Researcher: The target is a DUF771 domain-containing protein from Enterococcus: MATQQIEAKVTIDIPDNLILVERVRLKELEDKEFAGQTFTMKDFSARANRSSTWLKDNILNNPSLIKKLDVENGGWVYYPYSQSDRWLFKSQGLIEFIDNELWKYLRRET

The starting antibody Fv, numbered sequentially along its heavy (HC) and light (LC) chains, is: VH: QVQLQESGPGLVKPSQTLSLTCSFSGFSLSTFGVAYGWIRQPSGKGLEWLAYIDSEDEKYYNPSLKSRLTISKDTSKNQVSLKITSVTAADTAVYFCARARPGSLDYWGQGTLVTVSS VL: DIQMTQSTSSLSASVGDRVTITCRASQRLDHYLAWYQQKPGKAVKLLIYYVAVLRSGVPSRFSGSGSGTDYTLTISSLQQEDFATYFCQQNYTKSPTFGQGTKLEIK

In silico complex, binder last:
């Protein structure tokens, strides 16, 4: 049975605090908000705009940070067993670190 | 509190299979991000890594001994086991089990002496 | 295989001394270096991992340093309980290797 339609021209004002988004784009944003996703070193490097060497030297292998960052102690870094293993990160913790902590290390002299 | 205890035969004859068991307490073998391994030390010599098994049951063996080694894990018993086939006098050593964390072996057993002799 | 060399097999010292134990790798390591203490009849103890990170519960008189191929363990004021054998270990590869050990003895 075919759907009946009436055509009308309607203007709808979008409040300043709202925007229109595509259904696909909304789904993409919602998927990024889910906890428990893992990021790789490539993801960290891209988001921090720093090389993997810089991130290792200044953040990941920093003796003052290692215990705090390690997932064993409630952090967000899955430290590799060897150099051939992948670096993995909890997505939530990595994003929070970039937003709130990374600037402290970008400001350091040397 | 994490504790590890090795159990082994003490004496094994040449050409037989050496079987070792490590019992863990205060820690579950199903914990993500840890591995469990075996290290040996012949009298008056250095430490030699033998094998690791991780929480995903991936196994890693010392390449020089790989054909003779089998590592396994029983999570219901909280035990890790090692078998070494076709033993010789060169396999006489103290055998340690250990828990592997990234960057270290953070808990070790006291070791168990295994002597291979006729 | 990465070879780990501890050039001193035995070292004599007195209580209160500052002691340095060295370890050299056959290739550069990327912070994958740990130090262990071994006493007869006791479980091996982890002291330091990632070159310089002190394990919780290890006295602050222990410290580690180094980079590239050369690493050191330092005990700033030797105590009676510190007489033991000390091993370095690399885990840069999936085939970890140990130094041959340095036995620290009472002078």

Modeller: All structures and binding changes here come from computation, not measurement.

Researcher: The first trial is LC V53W, in CDR-L2, where valine rests against target P63, I66 and K67. Is it expected to increase affinity?

Modeller: No, a large decrease is expected. The variant has no reliable pose; tryptophan is probably too bulky for this spot.

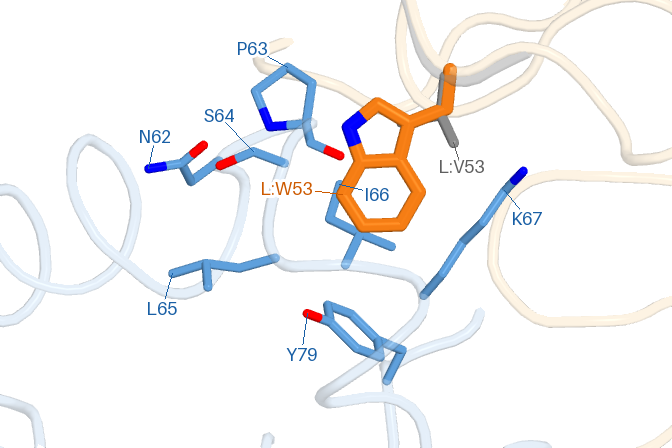
LC V53W overlaid on the parent's pose near target P63, I66 and K67, with the old side chain gray, the new orange and the target blue. In every panel, a dashed line is a polar contact in that particular model; the text goes by what most predictions agree on, which may be fewer bonds.

Researcher: In CDR-L1, LC Y32 lies against target S82 and Q83. How does Y32M stack up against the parent?

Modeller: Behind it in predicted binding. Its placement is uncertain, but a flexible methionine may replace the flat ring poorly.

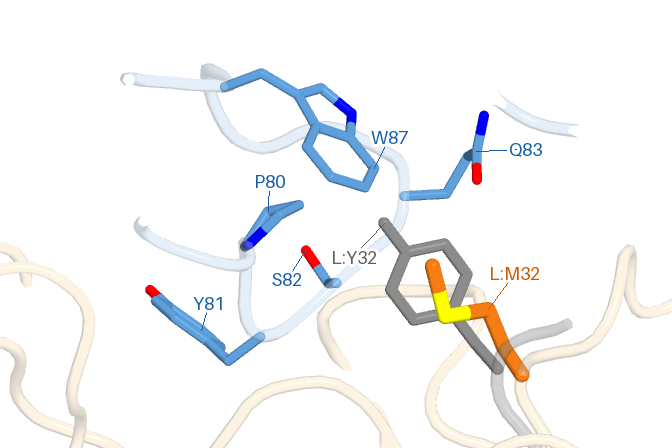
LC Y32M beside target S82 and Q83.

Researcher: Evaluate LC D30Q, at a CDR-L1 aspartate that grazes target K56.

Modeller: It probably underperforms the parent by far. No dependable pose emerges, so lost attraction to the lysine is only a possible explanation.

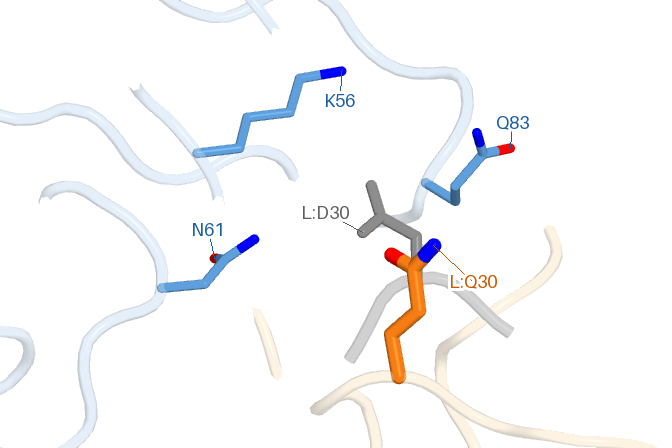
LC D30Q with target K56, N61 and Q83.

Researcher: HC G33, in CDR-H1, hydrogen-bonds through its backbone to target Y81. Should G33N raise affinity?

Modeller: Yes, an increase is expected, and this becomes the parent. Asparagine hydrogen-bonds to the backbone of target Y78 and R86 and leans on Y78 and P80, probably anchoring the loop as glycine cannot. HC D54 also gains contact with target Y81.

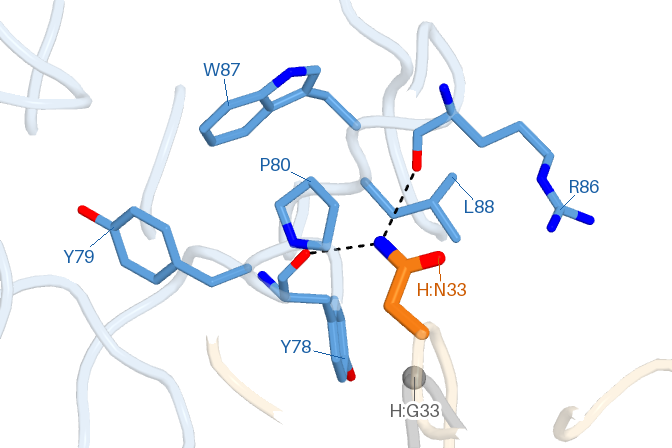
HC G33N, with the old binder overlaid on the new pose, near target Y78, P80 and R86.

Researcher: HC R101 in CDR-H3 forms salt bridges with target D70 and E72, while LC N91 in CDR-L3 skims target Y81, S82 and Q83. How does HC R101V/LC N91V compare?

Modeller: Far behind the parent, as modelled. Both valines make only glancing contact. Losing the salt bridges is a plausible cause, though neither substitution is isolated.

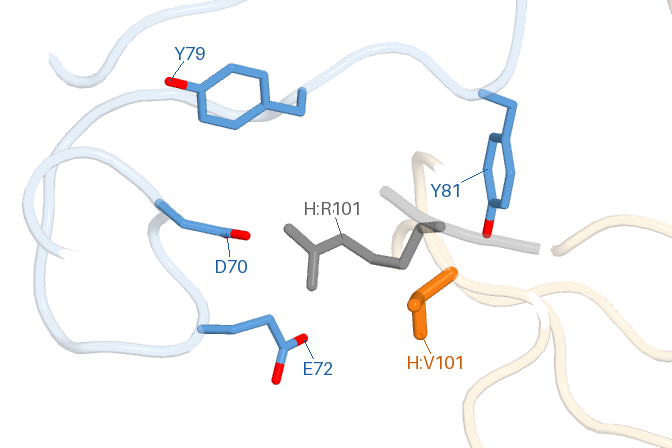
HC R101V with target D70, E72 and Y81.

Researcher: Assess HC A35V/LC Y32M. The CDR-H1 alanine touches target Y81, and the tyrosine target S82 and Q83.

Modeller: It probably underperforms the parent. Valine keeps its contact, but methionine loses target Q83, and HC F32 loses packing. LC Y32M was unfavorable alone, so valine's share is unclear.

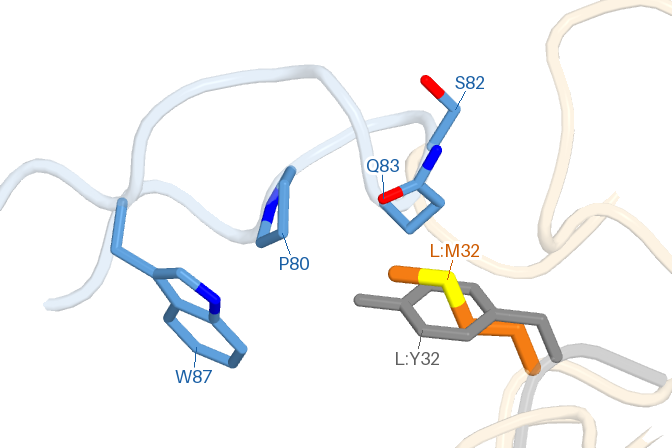
LC Y32M near target P80, S82 and Q83.

Researcher: Is LC N91L expected to improve affinity, given asparagine's light contact with target Y81 through Q83?

Modeller: No, a decrease is expected. Leucine only brushes the same residues, while HC R101 loses its salt bridge to target E72. A nonpolar side chain may suit this polar stretch poorly.

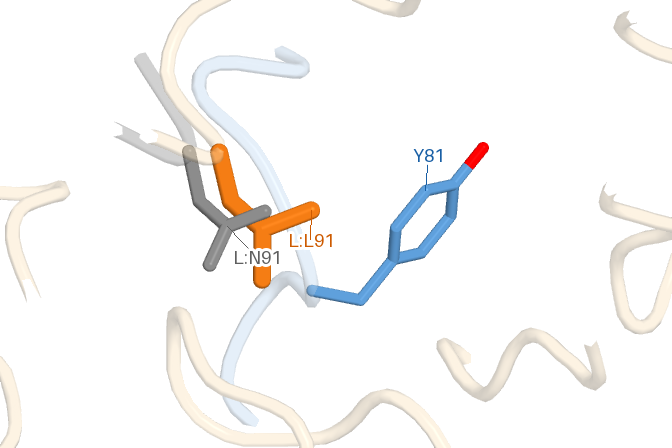
LC N91L beside target Y81.

Researcher: Where does LC N91Q, replacing that same loosely engaged asparagine, stand against the parent?

Modeller: Ahead in predicted binding, and it is carried forward. Glutamine hydrogen-bonds to the backbone of target Y81 and settles against S82, to which LC K94 now hydrogen-bonds. The extra methylene probably brings the amide within reach.

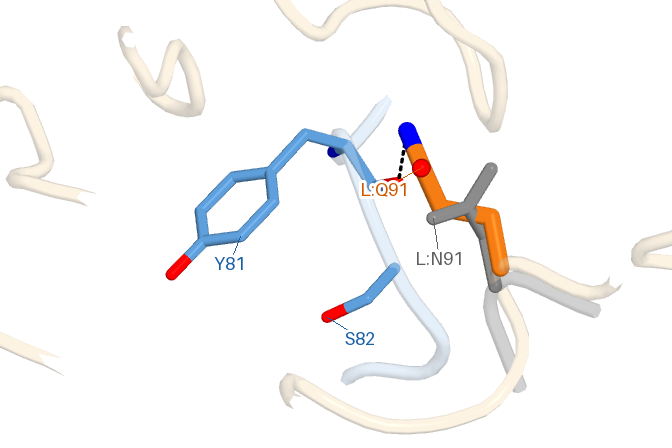
LC N91Q with target Y81 and S82.

Researcher: Evaluate LC H31Y, in CDR-L1, where histidine touches and hydrogen-bonds to target N61.

Modeller: It likely falls short of the parent. Tyrosine still touches target N61 but bonds to D57, and the pose shifts, costing HC N33 its bond to target Y78. The longer side chain may displace the binder.

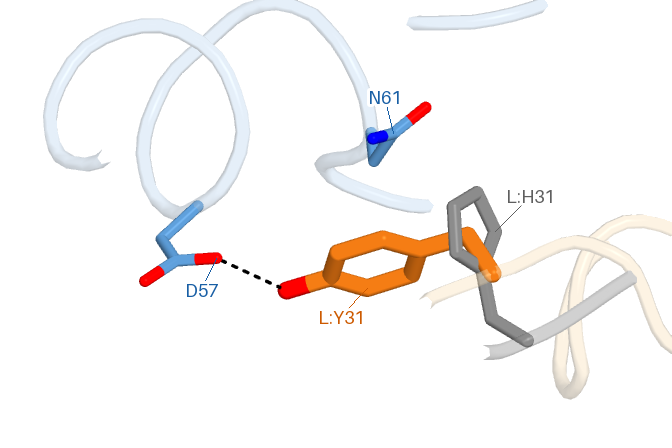
LC H31Y with target D57 and N61.

Researcher: HC D54 in CDR-H2 hydrogen-bonds to target Y81, and HC R99 in CDR-H3 pairs with target E72. Should HC D54I/R99H strengthen binding?

Modeller: No, a steep drop is predicted. Neither new residue holds a lasting contact, and the binder shifts. Either lost polar interaction could be responsible.

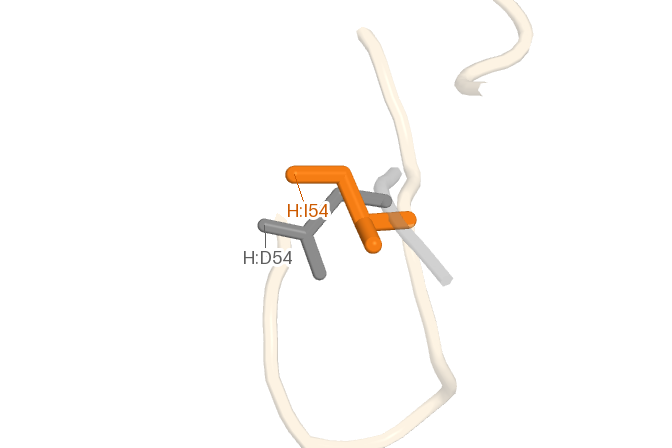
HC D54I, with the old binder overlaid on the new pose and no target residue close enough to draw.

Researcher: How does HC R99S/D106N compare? In CDR-H3, it removes both that salt bridge and an aspartate close to the like-charged target E72.

Modeller: Roughly level in the predictions, so the parent stays. Serine makes no stable contact, asparagine grazes target E72, and HC Y107 gains a hydrogen bond to it. Relieved repulsion may offset the lost attraction.

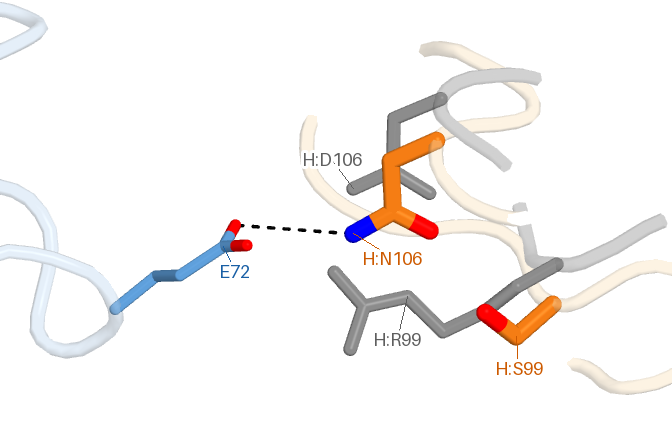
HC R99S/D106N near target E72.

Researcher: Assess LC Y49D/Y92R. Framework Y49 skims target I66 and K67; Y92, in CDR-L3, lies against target Q83, their backbones hydrogen-bonded.

Modeller: It probably does much worse than the parent. The pose moves, aspartate disengages, and arginine touches target Q83 without the backbone bond. This trial cannot apportion the loss between them.

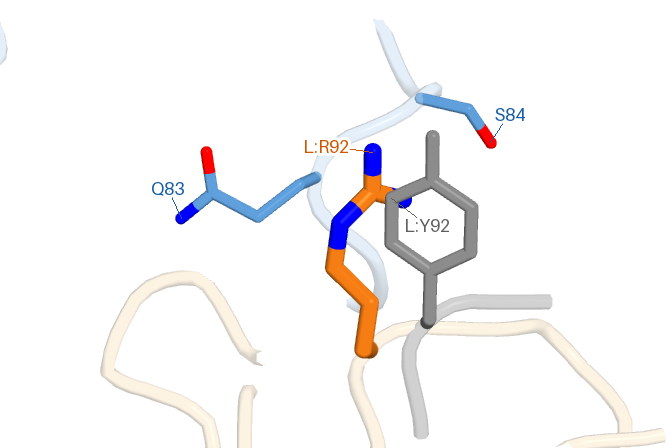
LC Y92R beside target Q83 and S84.

Researcher: HC S55 in CDR-H2 has no persistent contact, and HC P102 in CDR-H3 rests on target Y79. Is HC S55Y/P102I expected to increase affinity?

Modeller: Yes, an increase is expected, making this the parent. Isoleucine meets both target D70 and Y79, while tyrosine just reaches target R86 and L88. Fuller packing may explain the gain, but neither substitution earns the credit alone.

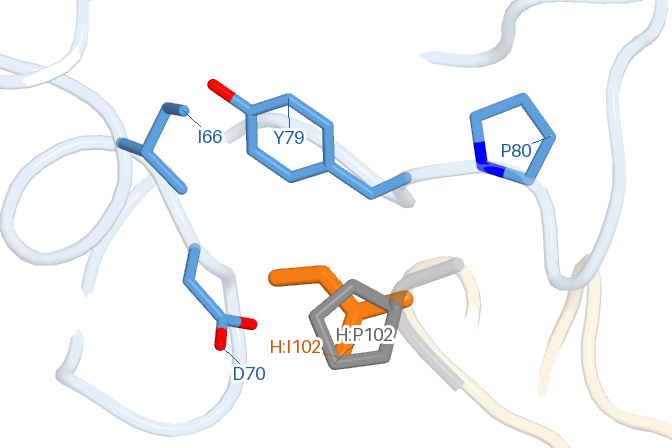
HC P102I with target I66, D70, Y79 and P80.

Researcher: How does LC Y49D fare alone, replacing the ring at the edge of target I66 and K67?

Modeller: Far behind the parent in predicted binding. Aspartate holds no contact, and packing is lost between LC Y50 and target Y79 and between HC I102 and target D70. The tyrosine probably supports neighboring interface residues.

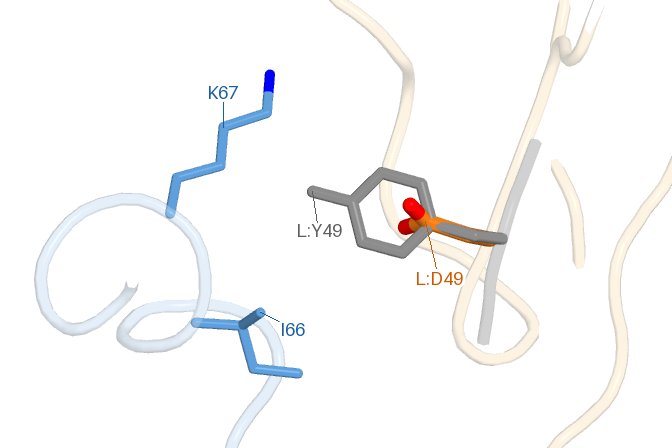
LC Y49D near target I66 and K67.

Researcher: Evaluate LC H31N, at the histidine that hydrogen-bonds to target N61.

Modeller: It probably matches the parent, which is retained. Asparagine has no steady partner, suggesting that the bond is dispensable and that tyrosine's problem here was bulk.

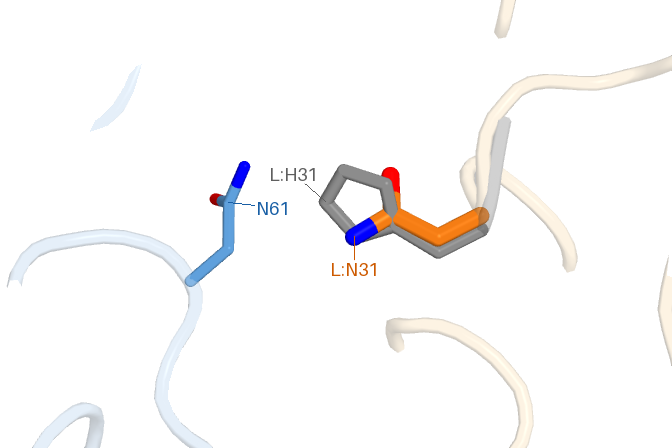
LC H31N near target N61.

Researcher: LC T93 in CDR-L3 brushes target S82. Should T93I raise affinity?

Modeller: No change is expected, and the parent stands. Isoleucine makes the same faint contact, so this side chain probably contributes little.

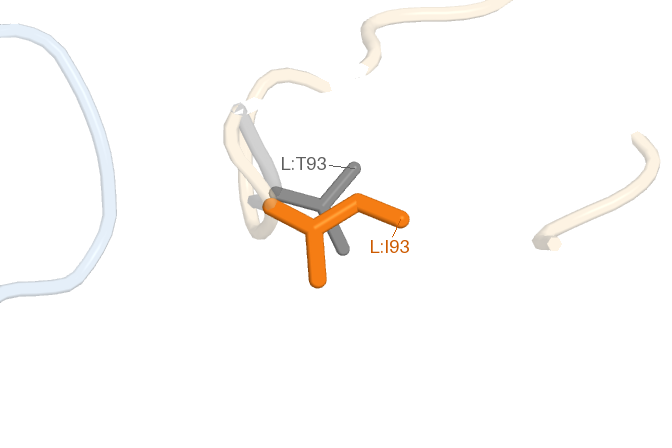
LC T93I, with no target residue close enough to draw.

Researcher: How does LC S56Y stack up? This CDR-L2 serine only just reaches target K67.

Modeller: Roughly level, as modelled, so it is not kept. Tyrosine also merely grazes the lysine, apparently adding no useful packing.

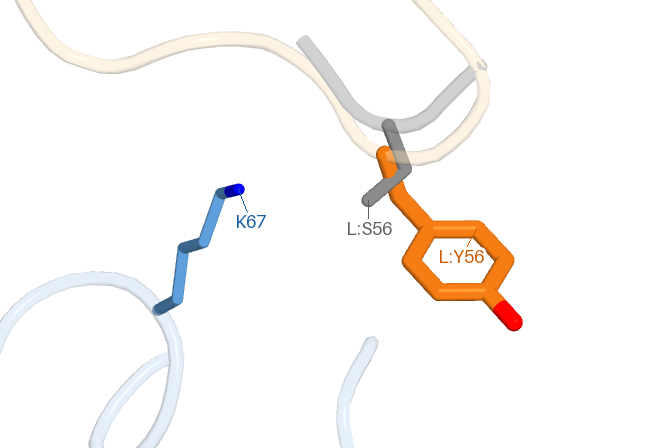
LC S56Y near target K67.

Researcher: Which design is best overall?

Modeller: The one carrying HC G33N/S55Y/P102I and LC N91Q, predicted to bind far better than the start: VH: QVQLQESGPGLVKPSQTLSLTCSFSGFSLSTFNVAYGWIRQPSGKGLEWLAYIDYEDEKYYNPSLKSRLTISKDTSKNQVSLKITSVTAADTAVYFCARARIGSLDYWGQGTLVTVSS VL: DIQMTQSTSSLSASVGDRVTITCRASQRLDHYLAWYQQKPGKAVKLLIYYVAVLRSGVPSRFSGSGSGTDYTLTISSLQQEDFATYFCQQQYTKSPTFGQGTKLEIK

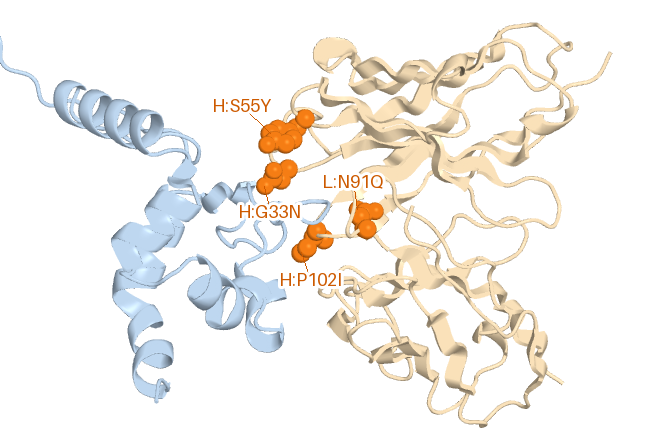
The final complex, with the target pale blue, the binder pale orange and the substituted side chains as orange spheres.

Researcher: What does this target want from a binder?

Modeller: The predictions favor a close fit along target Y78 to Q83, with amides that reach its backbone: asparagine at HC 33 and glutamine at LC 91. They favor tyrosine at LC 32 and LC 49, and a compact valine at LC 53 beside target K67.

Paired substitutions give less certain support to arginine at HC 101 facing target D70 and E72, aspartate at HC 54 by target Y81, tyrosine at LC 92 on target Q83, and HC Y55 together with the hydrophobic HC I102.

The predictions disfavor large rings at LC 53 and LC 31, leucine at LC 91, and replacing LC D30 with glutamine or LC Y49 with aspartate. Those last two show that a residue with little direct contact can still be costly to change.